User: Which surface of the target does this nanobody cover?

The target, ribosome-associated translation inhibitor RaiA from Rikenellaceae: MNVQIQSVKFDAGQQLLDFIQKKMDRLDRFVDERAGDVEVVLRLDPDSEKGNKVVVVSLHVPGSDIRVEERAFTFEEAIDNSMDVIKRQLEKAKAKFEK

The starting nanobody: QVQLQESGGGLVQPGGSLRLSCAASGSISSDYLMGWYRQAPGKQREPVAISTSVGIAFYAEPVKGRFTISRDNAQNKVYLQMNSLKPEDTAVYYCWLDEILTYSNSWGQGTQVTVSS

Modelled complex:
């Protein structure tokens, strides 16, 4: 999976970039497709009760434009939350079509 | 509480097309599935097409390649483009939304689609 990571107005550390790449490689298994590109945007927003680290994950596959935005106290948590959202939605939607 | 409003049903000849629209109103702040089920007379309601809130689409096998579910730039609105319609597509089509984390299902009133010569 081709992963493009952008940090808005800050420099993301290599450990964070490696963490994101590994998580996005796992995402390919959940989408059950030959996904094209994934884009991950890392942003720092004003503080809130849910933290100031914002992650936007976008997948561009034939027939679907997929976008998840999550906020957390760390980028790693926001990435993990994004994965959970995608996995949960895939599992529940697939189940609707199974007997 | 979420309210669903469908439009776009009608009578069409075999091979024709229709576009269904559904708008959801109310507060939807969590994971959800949104899409379309259908029920023909004497049959069970069955899923047709489902889009997740993040945009992943799923289709029932009989409609693959003929129907396309899409979301518009306006929030919480979904469309079903139905092409190459067949008499067996005749049914009441229901807009449907499932808030996954609360196990809350919402249904529209249904819109009749009739495919007949």
């Amino acid at each position: 999976m081709n992963v493009q990571i952008q940090s808005v107005k800050f420099d993301a550390g290599q450990q964070l970039l490696d963490f994101i790449q590994k998580k996005m490689d796992r995402l390919d298994r959940f989408v059950d497709e030959r996904a094209g590109d994934v884009e991950v945007v890392l942003r720092l927003d004003p503080d809130s009760e849910k933290g100031n680290k914002v992650v936007v994950v976008s997948l561009h596959v034939p027939g679907s434009d997929i976008r998840v935005e999550e906020r957390a106290f760390t980028f790693e948590e926001a990435i993990d939350n994004s994965m959970d959202v995608i996995k949960r939605q895939l599992e529940k939607a697939k189940a609707k079509f199974e007997k | 509480q979420v309210q669903l409003q469908e439009s776009g049903g009608g009578l069409v000849q075999p091979g024709g097309s229709l576009r269904l629209s559904c708008a959801a109103s109310g507060s939807i702040s969590s994971d959800y599935l949104m899409g379309w089920y259908r029920q023909a007379p004497g049959k069970q309601r069955e899923p047709v097409a489902i889009s997740t809130s993040v945009g992943i689409a799923f289709y029932a096998e009989p409609v693959k390649g003929r129907f396309t579910i899409s979301r518009d730039n306006a929030q919480n609105k979904v469309y079903l483009q139905m092409n190459s319609l067949k008499p067996e597509d005749t049914a009441v089509y229901y807009c449907w939304l499932d808030e996954i984390l609360t196990y809350s299902n919402s249904w529209g009133q249904g819109t009749q689609v009739t495919v007949s010569s």

Model: It covers one face of the target's C-terminal helix, around Arg88 to Phe97, and the neighbouring strand from Ser64 to Val68. Numbering is sequential along each chain, with no antibody scheme. Nothing here is assayed; every structure and every effect on binding is a model's prediction. Each variant is compared with the template, the best design so far.

User: The binder's Ile50, in CDR2, packs against the target's Lys96 and Phe97. Does aspartate in its place damage the interface?

Model: Yes, binding likely suffers badly, and no reliable pose emerges. A carboxylate is probably a poor partner for an aromatic ring and the greasy stem of a lysine.

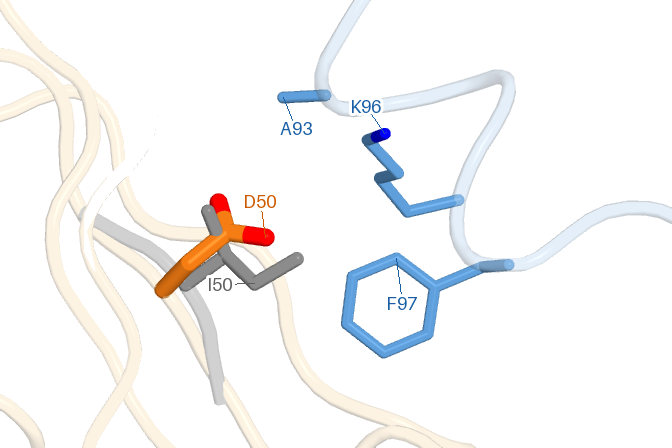
Aspartate in place of Ile50, overlaid on the template's pose near Ala93, Lys96 and Phe97, with the old side chain gray, the new one orange and target residues blue. Only one of the repeated predictions is pictured each time, with dashes for its possible hydrogen bonds; the text follows the consensus of the predictions, so the two can differ.

User: The binder's Val54 nestles against the target's Ile66, Val68 and Gln89, and CDR3's Leu101 against Arg88. Does leucine in place of Val54, with isoleucine in place of Leu101, impair binding?

Model: Yes, predicted binding is impaired, and the pose is uncertain. Both swaps keep the hydrophobic character, so shape may be the problem, though neither can be blamed individually.

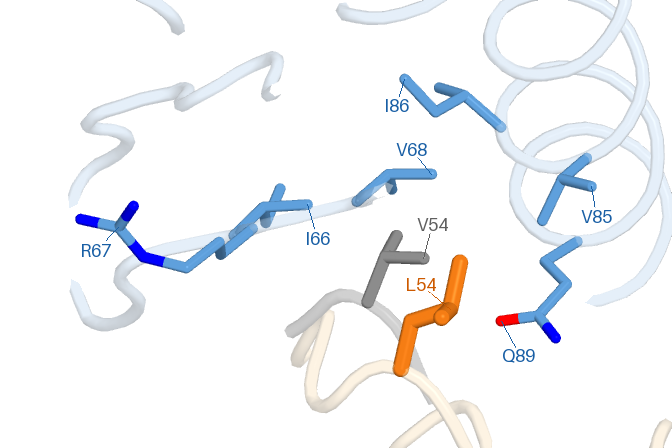
Leucine in place of Val54, near the target's Ile66, Val68 and Gln89.

User: CDR3's Ile100 lies against the target's Arg88, Gln89 and Lys92. How's binding affected by tyrosine in its place?

Model: Very negatively, according to the model, which finds no dependable pose. The ring may be too bulky to sit among those long side chains.

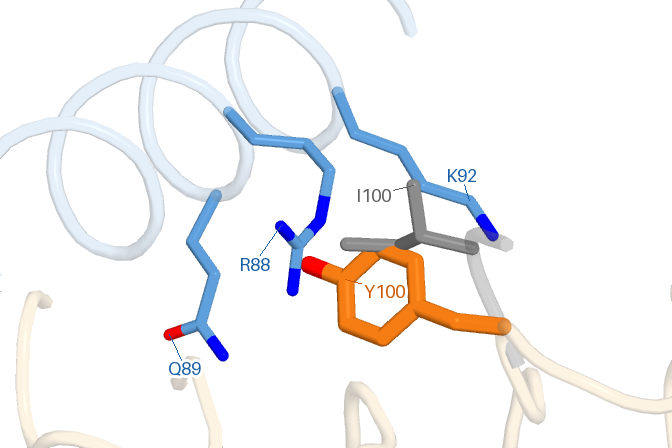
Tyrosine in place of Ile100, near the target's Arg88, Gln89 and Lys92.

User: I only have budget for variants that improve binding. Val54 also pairs its backbone with the target's Arg67, while the binder's Tyr59 grazes Phe97. Does histidine in place of Val54, with leucine in place of Tyr59, qualify?

Model: It doesn't; predicted binding goes down sharply, with no trustworthy pose. A polar ring could be unwelcome in valine's hydrophobic niche, but the two swaps aren't separated here.

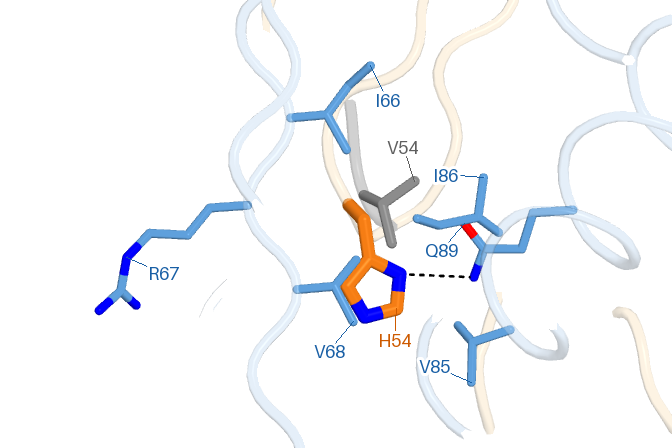
Histidine in place of Val54, near the target's Ile66, Arg67 and Val68.

User: CDR3's Asp98 forms a salt bridge with the target's Lys96. Would asparagine in its place, plus proline in place of the peripheral Tyr59, beat the template?

Model: Probably not; it's predicted to fall far short, without a settled pose. Asparagine removes the bridge's negative charge, and proline may distort the binder's strand. Either could be responsible.

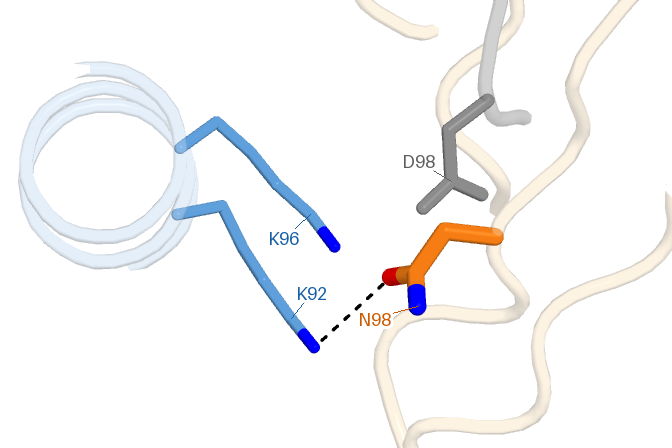
Asparagine in place of Asp98, near the target's Lys92 and Lys96.

User: The binder's Thr52 touches and hydrogen-bonds to the target's Gln89. Suppose I introduce tyrosine in its place. What happens to binding?

Model: Predicted binding decreases steeply, and the model can't place the binder with confidence. There is probably too little room against the helix for so large a side chain.

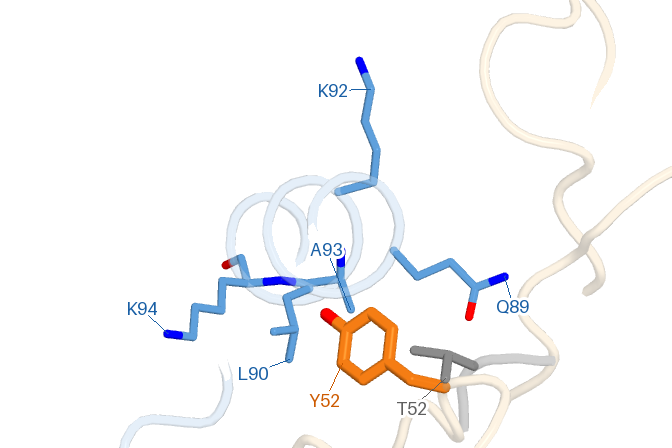
Tyrosine in place of Thr52, overlaid on the template's pose near the target's Gln89, Leu90 and Ala93.

User: Back to the binder's Ile50, on Lys96 and Phe97, and Val54, between strand and helix. Does proline in place of Ile50, with isoleucine in place of Val54, damage the interface?

Model: No, binding likely holds, though the template stays. Pro50 keeps both contacts, and Ile54 reaches the target's Val85 and Ile86 while losing a backbone hydrogen bond to Gln89. Elsewhere the binder's Ile56 gains Gln89, but Asp31 and Leu101 release Arg88, and Ala60 leaves Phe97. Gains and losses may cancel.

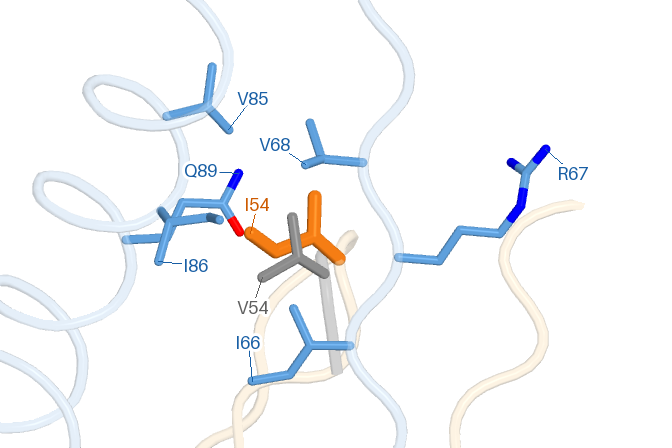
Isoleucine in place of Val54, near the target's Ile66, Val68, Val85 and Ile86.

User: CDR2's Phe58 rests on the target's Leu90, Ala93, Lys94 and Phe97. Does isoleucine in its place impair binding?

Model: No, it greatly improves predicted binding, and this becomes the template. Ile58 keeps Ala93, Lys94 and Phe97 but gives up Leu90, and the binder's Leu101 loses Arg88. The contacts don't explain the gain; perhaps a smaller hydrophobe seats more comfortably on the helix.

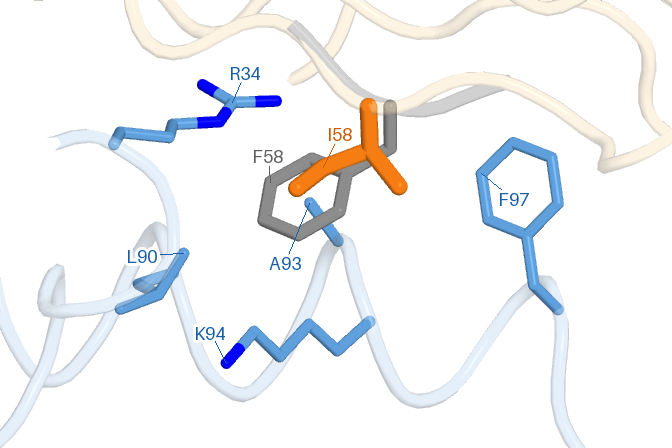
Isoleucine in place of Phe58, near the target's Leu90, Ala93, Lys94 and Phe97.

User: How's binding affected by serine in place of Ile50, the binder residue packed against Lys96 and Phe97?

Model: Negatively, in the prediction. Ser50 hydrogen-bonds to the backbone of the target's Ala93 but loses the packing. The binder's Asp31 also loses its bridge to Arg88, and Val54 its contact with Ile66. One hydrogen bond apparently can't replace the nonpolar surface.

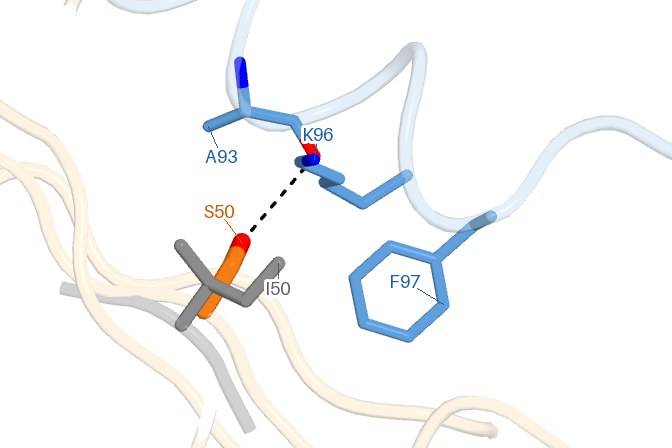
Serine in place of Ile50, near the target's Ala93, Lys96 and Phe97.

User: In the template, CDR1's Asp31 makes a salt bridge with the target's Arg88 and a hydrogen bond with Gln89. Does glutamate in its place qualify for my budget?

Model: It qualifies; predicted binding goes up, and the swap joins the template. Glu31 keeps both interactions and also packs against the target's Val85, while the binder's Ser53 adds a backbone hydrogen bond to Gln89. The extra methylene probably supplies reach without sacrificing charge.

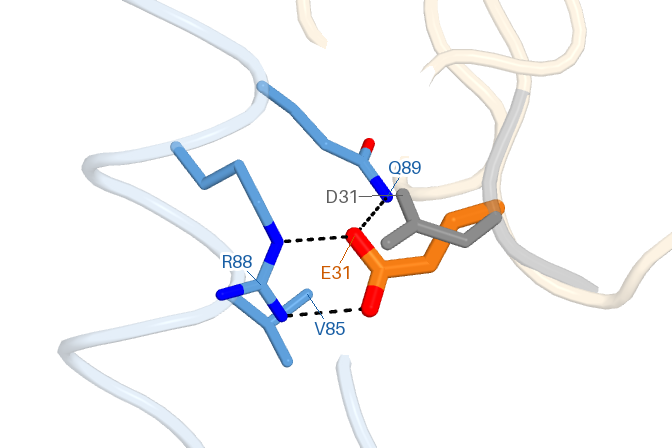
Glutamate in place of Asp31, near the target's Val85, Arg88 and Gln89.

User: The binder's Gly55 only skims the target's Ser64, Asp65 and Ile66. Assuming a variant with leucine in its place were built, would it beat the template?

Model: Probably not; it's expected to fall far short. Leu55 merely brushes those residues and Arg67, while the binder's Glu31 and Ile56 lose their contacts with Gln89. The CDR2 turn may need a backbone shape that glycine adopts easily.

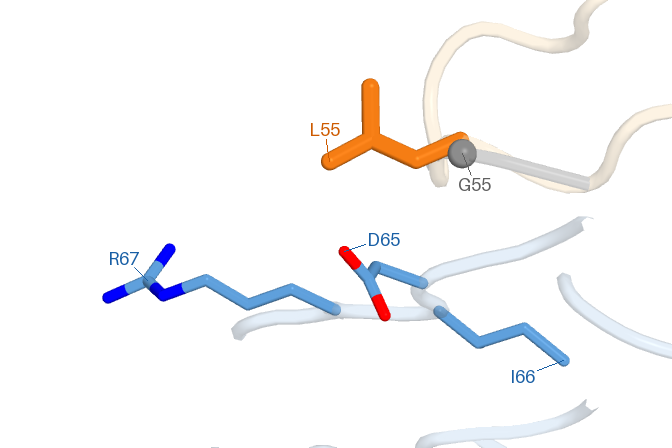
Leucine in place of Gly55, near the target's Asp65, Ile66 and Arg67.

User: The binder's Ala57 makes a backbone hydrogen bond to the target's Ser64, and Tyr59 grazes Gly63 and Phe97. What happens with valine in place of Ala57 and leucine in place of Tyr59?

Model: Predicted binding increases, and both enter the template. Val57 keeps the bond, Leu59 just brushes Phe97, and the binder's Ile100 gains packing on Arg88. Valine's preference for strands might steady CDR2, but neither swap can be credited alone. Leucine being acceptable here does point to histidine as the likelier culprit in their earlier pairing.

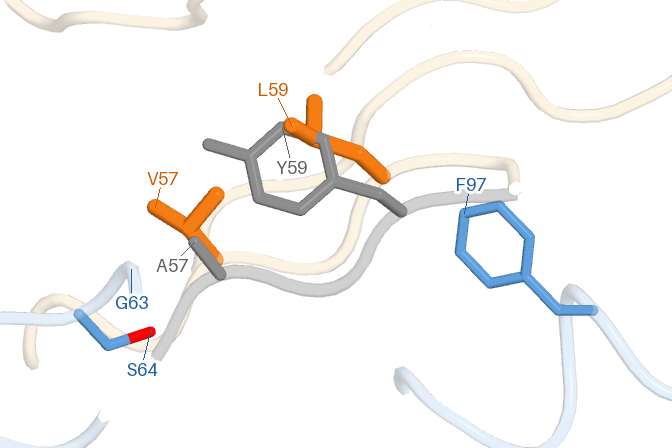
Valine in place of Ala57 and leucine in place of Tyr59, near the target's Gly63, Ser64 and Phe97.

User: CDR3's Tyr103 has only glancing contact with the target's Lys92. Does histidine in its place damage the interface?

Model: No, binding likely holds, and the template keeps tyrosine. His103 meets Lys92 just as lightly, so this edge position probably contributes little with either ring.

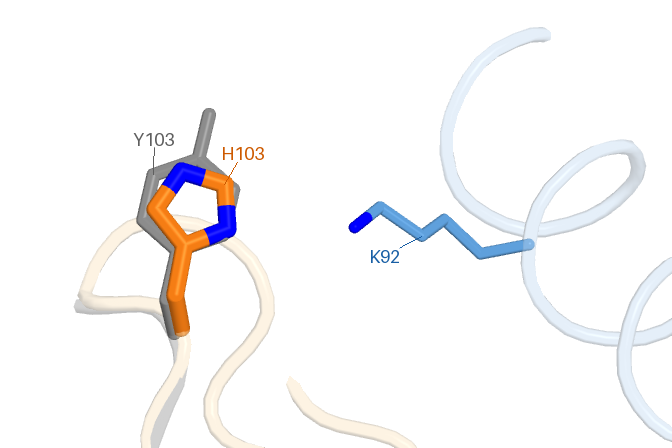
Histidine in place of Tyr103, near the target's Lys92.

User: The binder's Ile56 packs against the target's Ile66, Gln89 and Leu90. Does leucine in its place impair binding?

Model: Yes, predicted binding is impaired. Leu56 touches the same residues, so the contacts give no explanation. Isoleucine's branching close to the backbone may fit better between strand and helix.

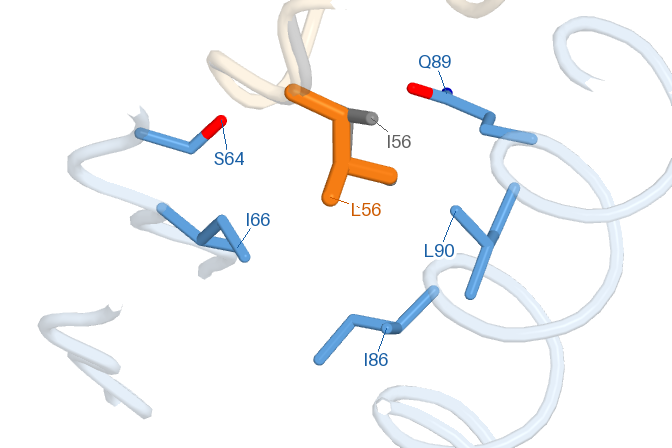
Leucine in place of Ile56, near the target's Ile66, Gln89 and Leu90.

User: CDR1's Leu33 sits on the target's Lys92, Ala93 and Lys96. How's binding affected by glycine in its place?

Model: Very negatively, the model predicts, with no convincing pose. Removing the side chain presumably leaves a hollow over Ala93 and uncovers the lysine stems.

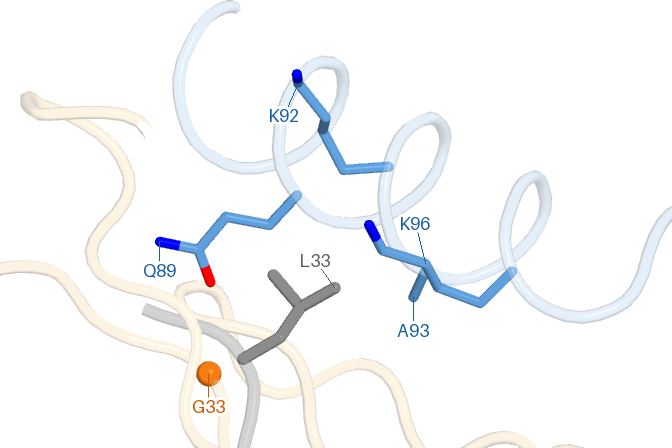
Glycine in place of Leu33, overlaid on the template's pose near the target's Lys92, Ala93 and Lys96.

User: The binder's Ile50 contacts Lys96 and Phe97, and Thr52 bonds to Gln89. Does tryptophan in place of Ile50, with serine in place of Thr52, qualify as an improvement?

Model: It doesn't; predicted binding goes down heavily. Trp50 keeps its partners and adds the target's Ala93, and Ser52 still holds Gln89. However, the binder's Ser53 loses its backbone bond to Gln89, Val54 leaves Ile66, and Ala60 leaves Phe97. The big ring may wedge the surfaces apart, although serine could share the blame.

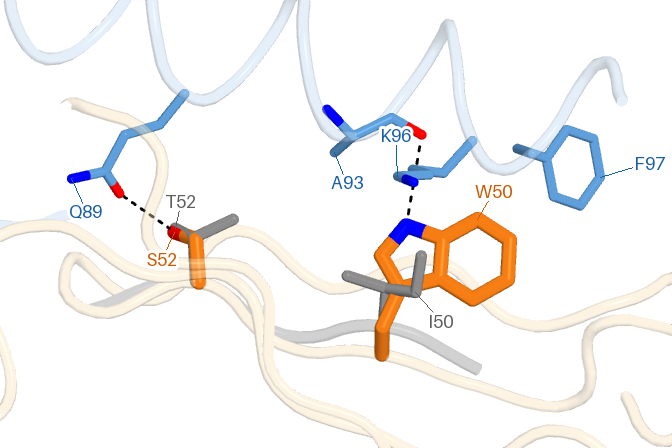
Tryptophan in place of Ile50 and serine in place of Thr52, near the target's Gln89, Ala93, Lys96 and Phe97.

User: The binder's Val57 meets the target's Ser64 through a backbone hydrogen bond. Would isoleucine in its place beat the template?

Model: Probably not; they're predicted to be even, so valine stays. Ile57 makes the same bond, and its extra carbon seems to find nothing to pack against.

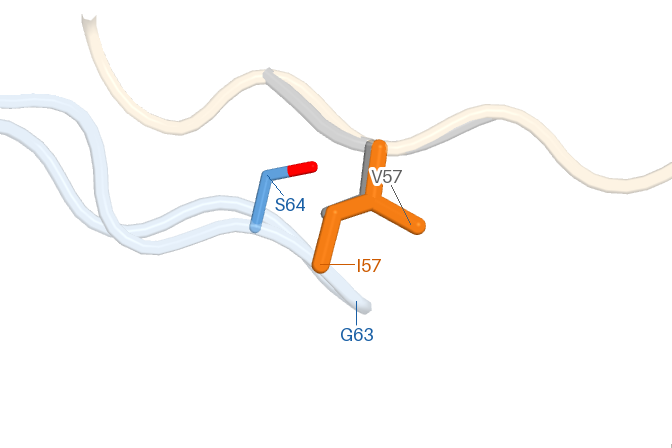
Isoleucine in place of Val57, near the target's Gly63 and Ser64.

User: The binder's Ile58 lies on the target's Ala93, Lys94 and Phe97. Suppose I introduce aspartate in its place. What happens to binding?

Model: Predicted binding decreases sharply. Asp58 retains only Phe97, and a new salt bridge from the binder's Asp98 to Lys92 doesn't compensate. Despite the nearby lysine, this patch appears to want a nonpolar partner.

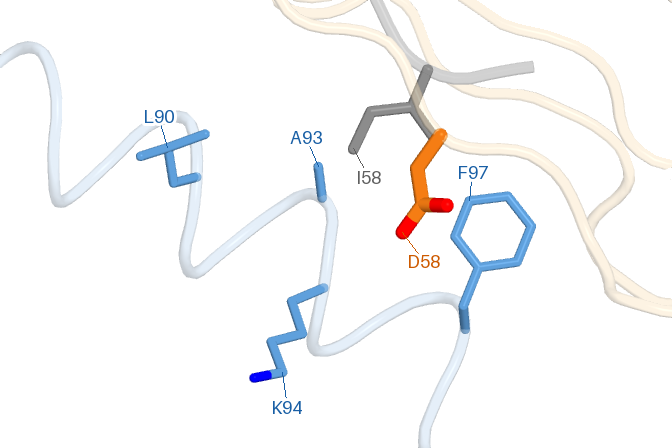
Aspartate in place of Ile58, near the target's Leu90, Ala93, Lys94 and Phe97.

User: Which design comes out best overall?

Model: The one with glutamate in place of Asp31, valine in place of Ala57, isoleucine in place of Phe58 and leucine in place of Tyr59. It is predicted to bind far better than the start, with a confidently modelled interface.

Its sequence: QVQLQESGGGLVQPGGSLRLSCAASGSISSEYLMGWYRQAPGKQREPVAISTSVGIVILAEPVKGRFTISRDNAQNKVYLQMNSLKPEDTAVYYCWLDEILTYSNSWGQGTQVTVSS

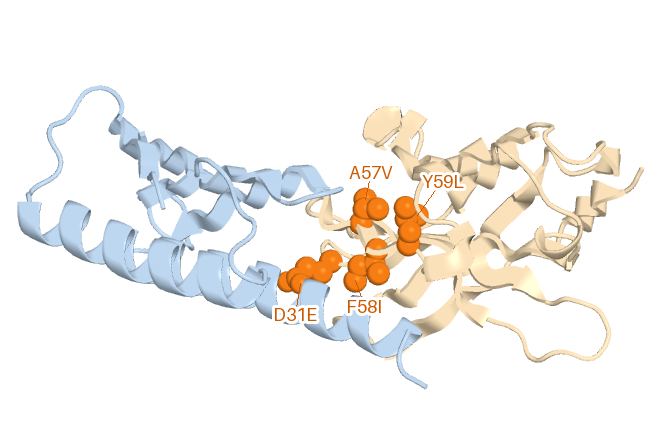
The whole final complex, with the target pale blue, the binder pale orange and side chains that differ from the start as orange spheres.

User: What does this target want from a binder?

Model: The predictions favor medium-sized aliphatic side chains along the helix. The binder's Leu33, Ile50 and Ile58 cover the target's Ala93, Phe97 and lysine stems, and Ile100 lies on Arg88, Gln89 and Lys92. Val54 and Ile56 fill the space between helix and strand, while the backbones of Val54 and Val57 bond to the target's Arg67 and Ser64.

Around that core, they favor glutamate at binder position 31 facing Arg88, and small hydroxyl residues at 52 and 53 bonding to Gln89. The acid at 98 facing Lys96 looks worth keeping, although its loss is never tested alone. Position 57 accepts valine or isoleucine, and 103 either tyrosine or histidine.

They disfavor acids at 50 and 58, serine at 50, large rings at 52, 58, 100 and probably 50, stripping the side chain from 33, and leucine at 55 or 56. Matching the shape of this surface seems to matter more than touching as much of it as possible.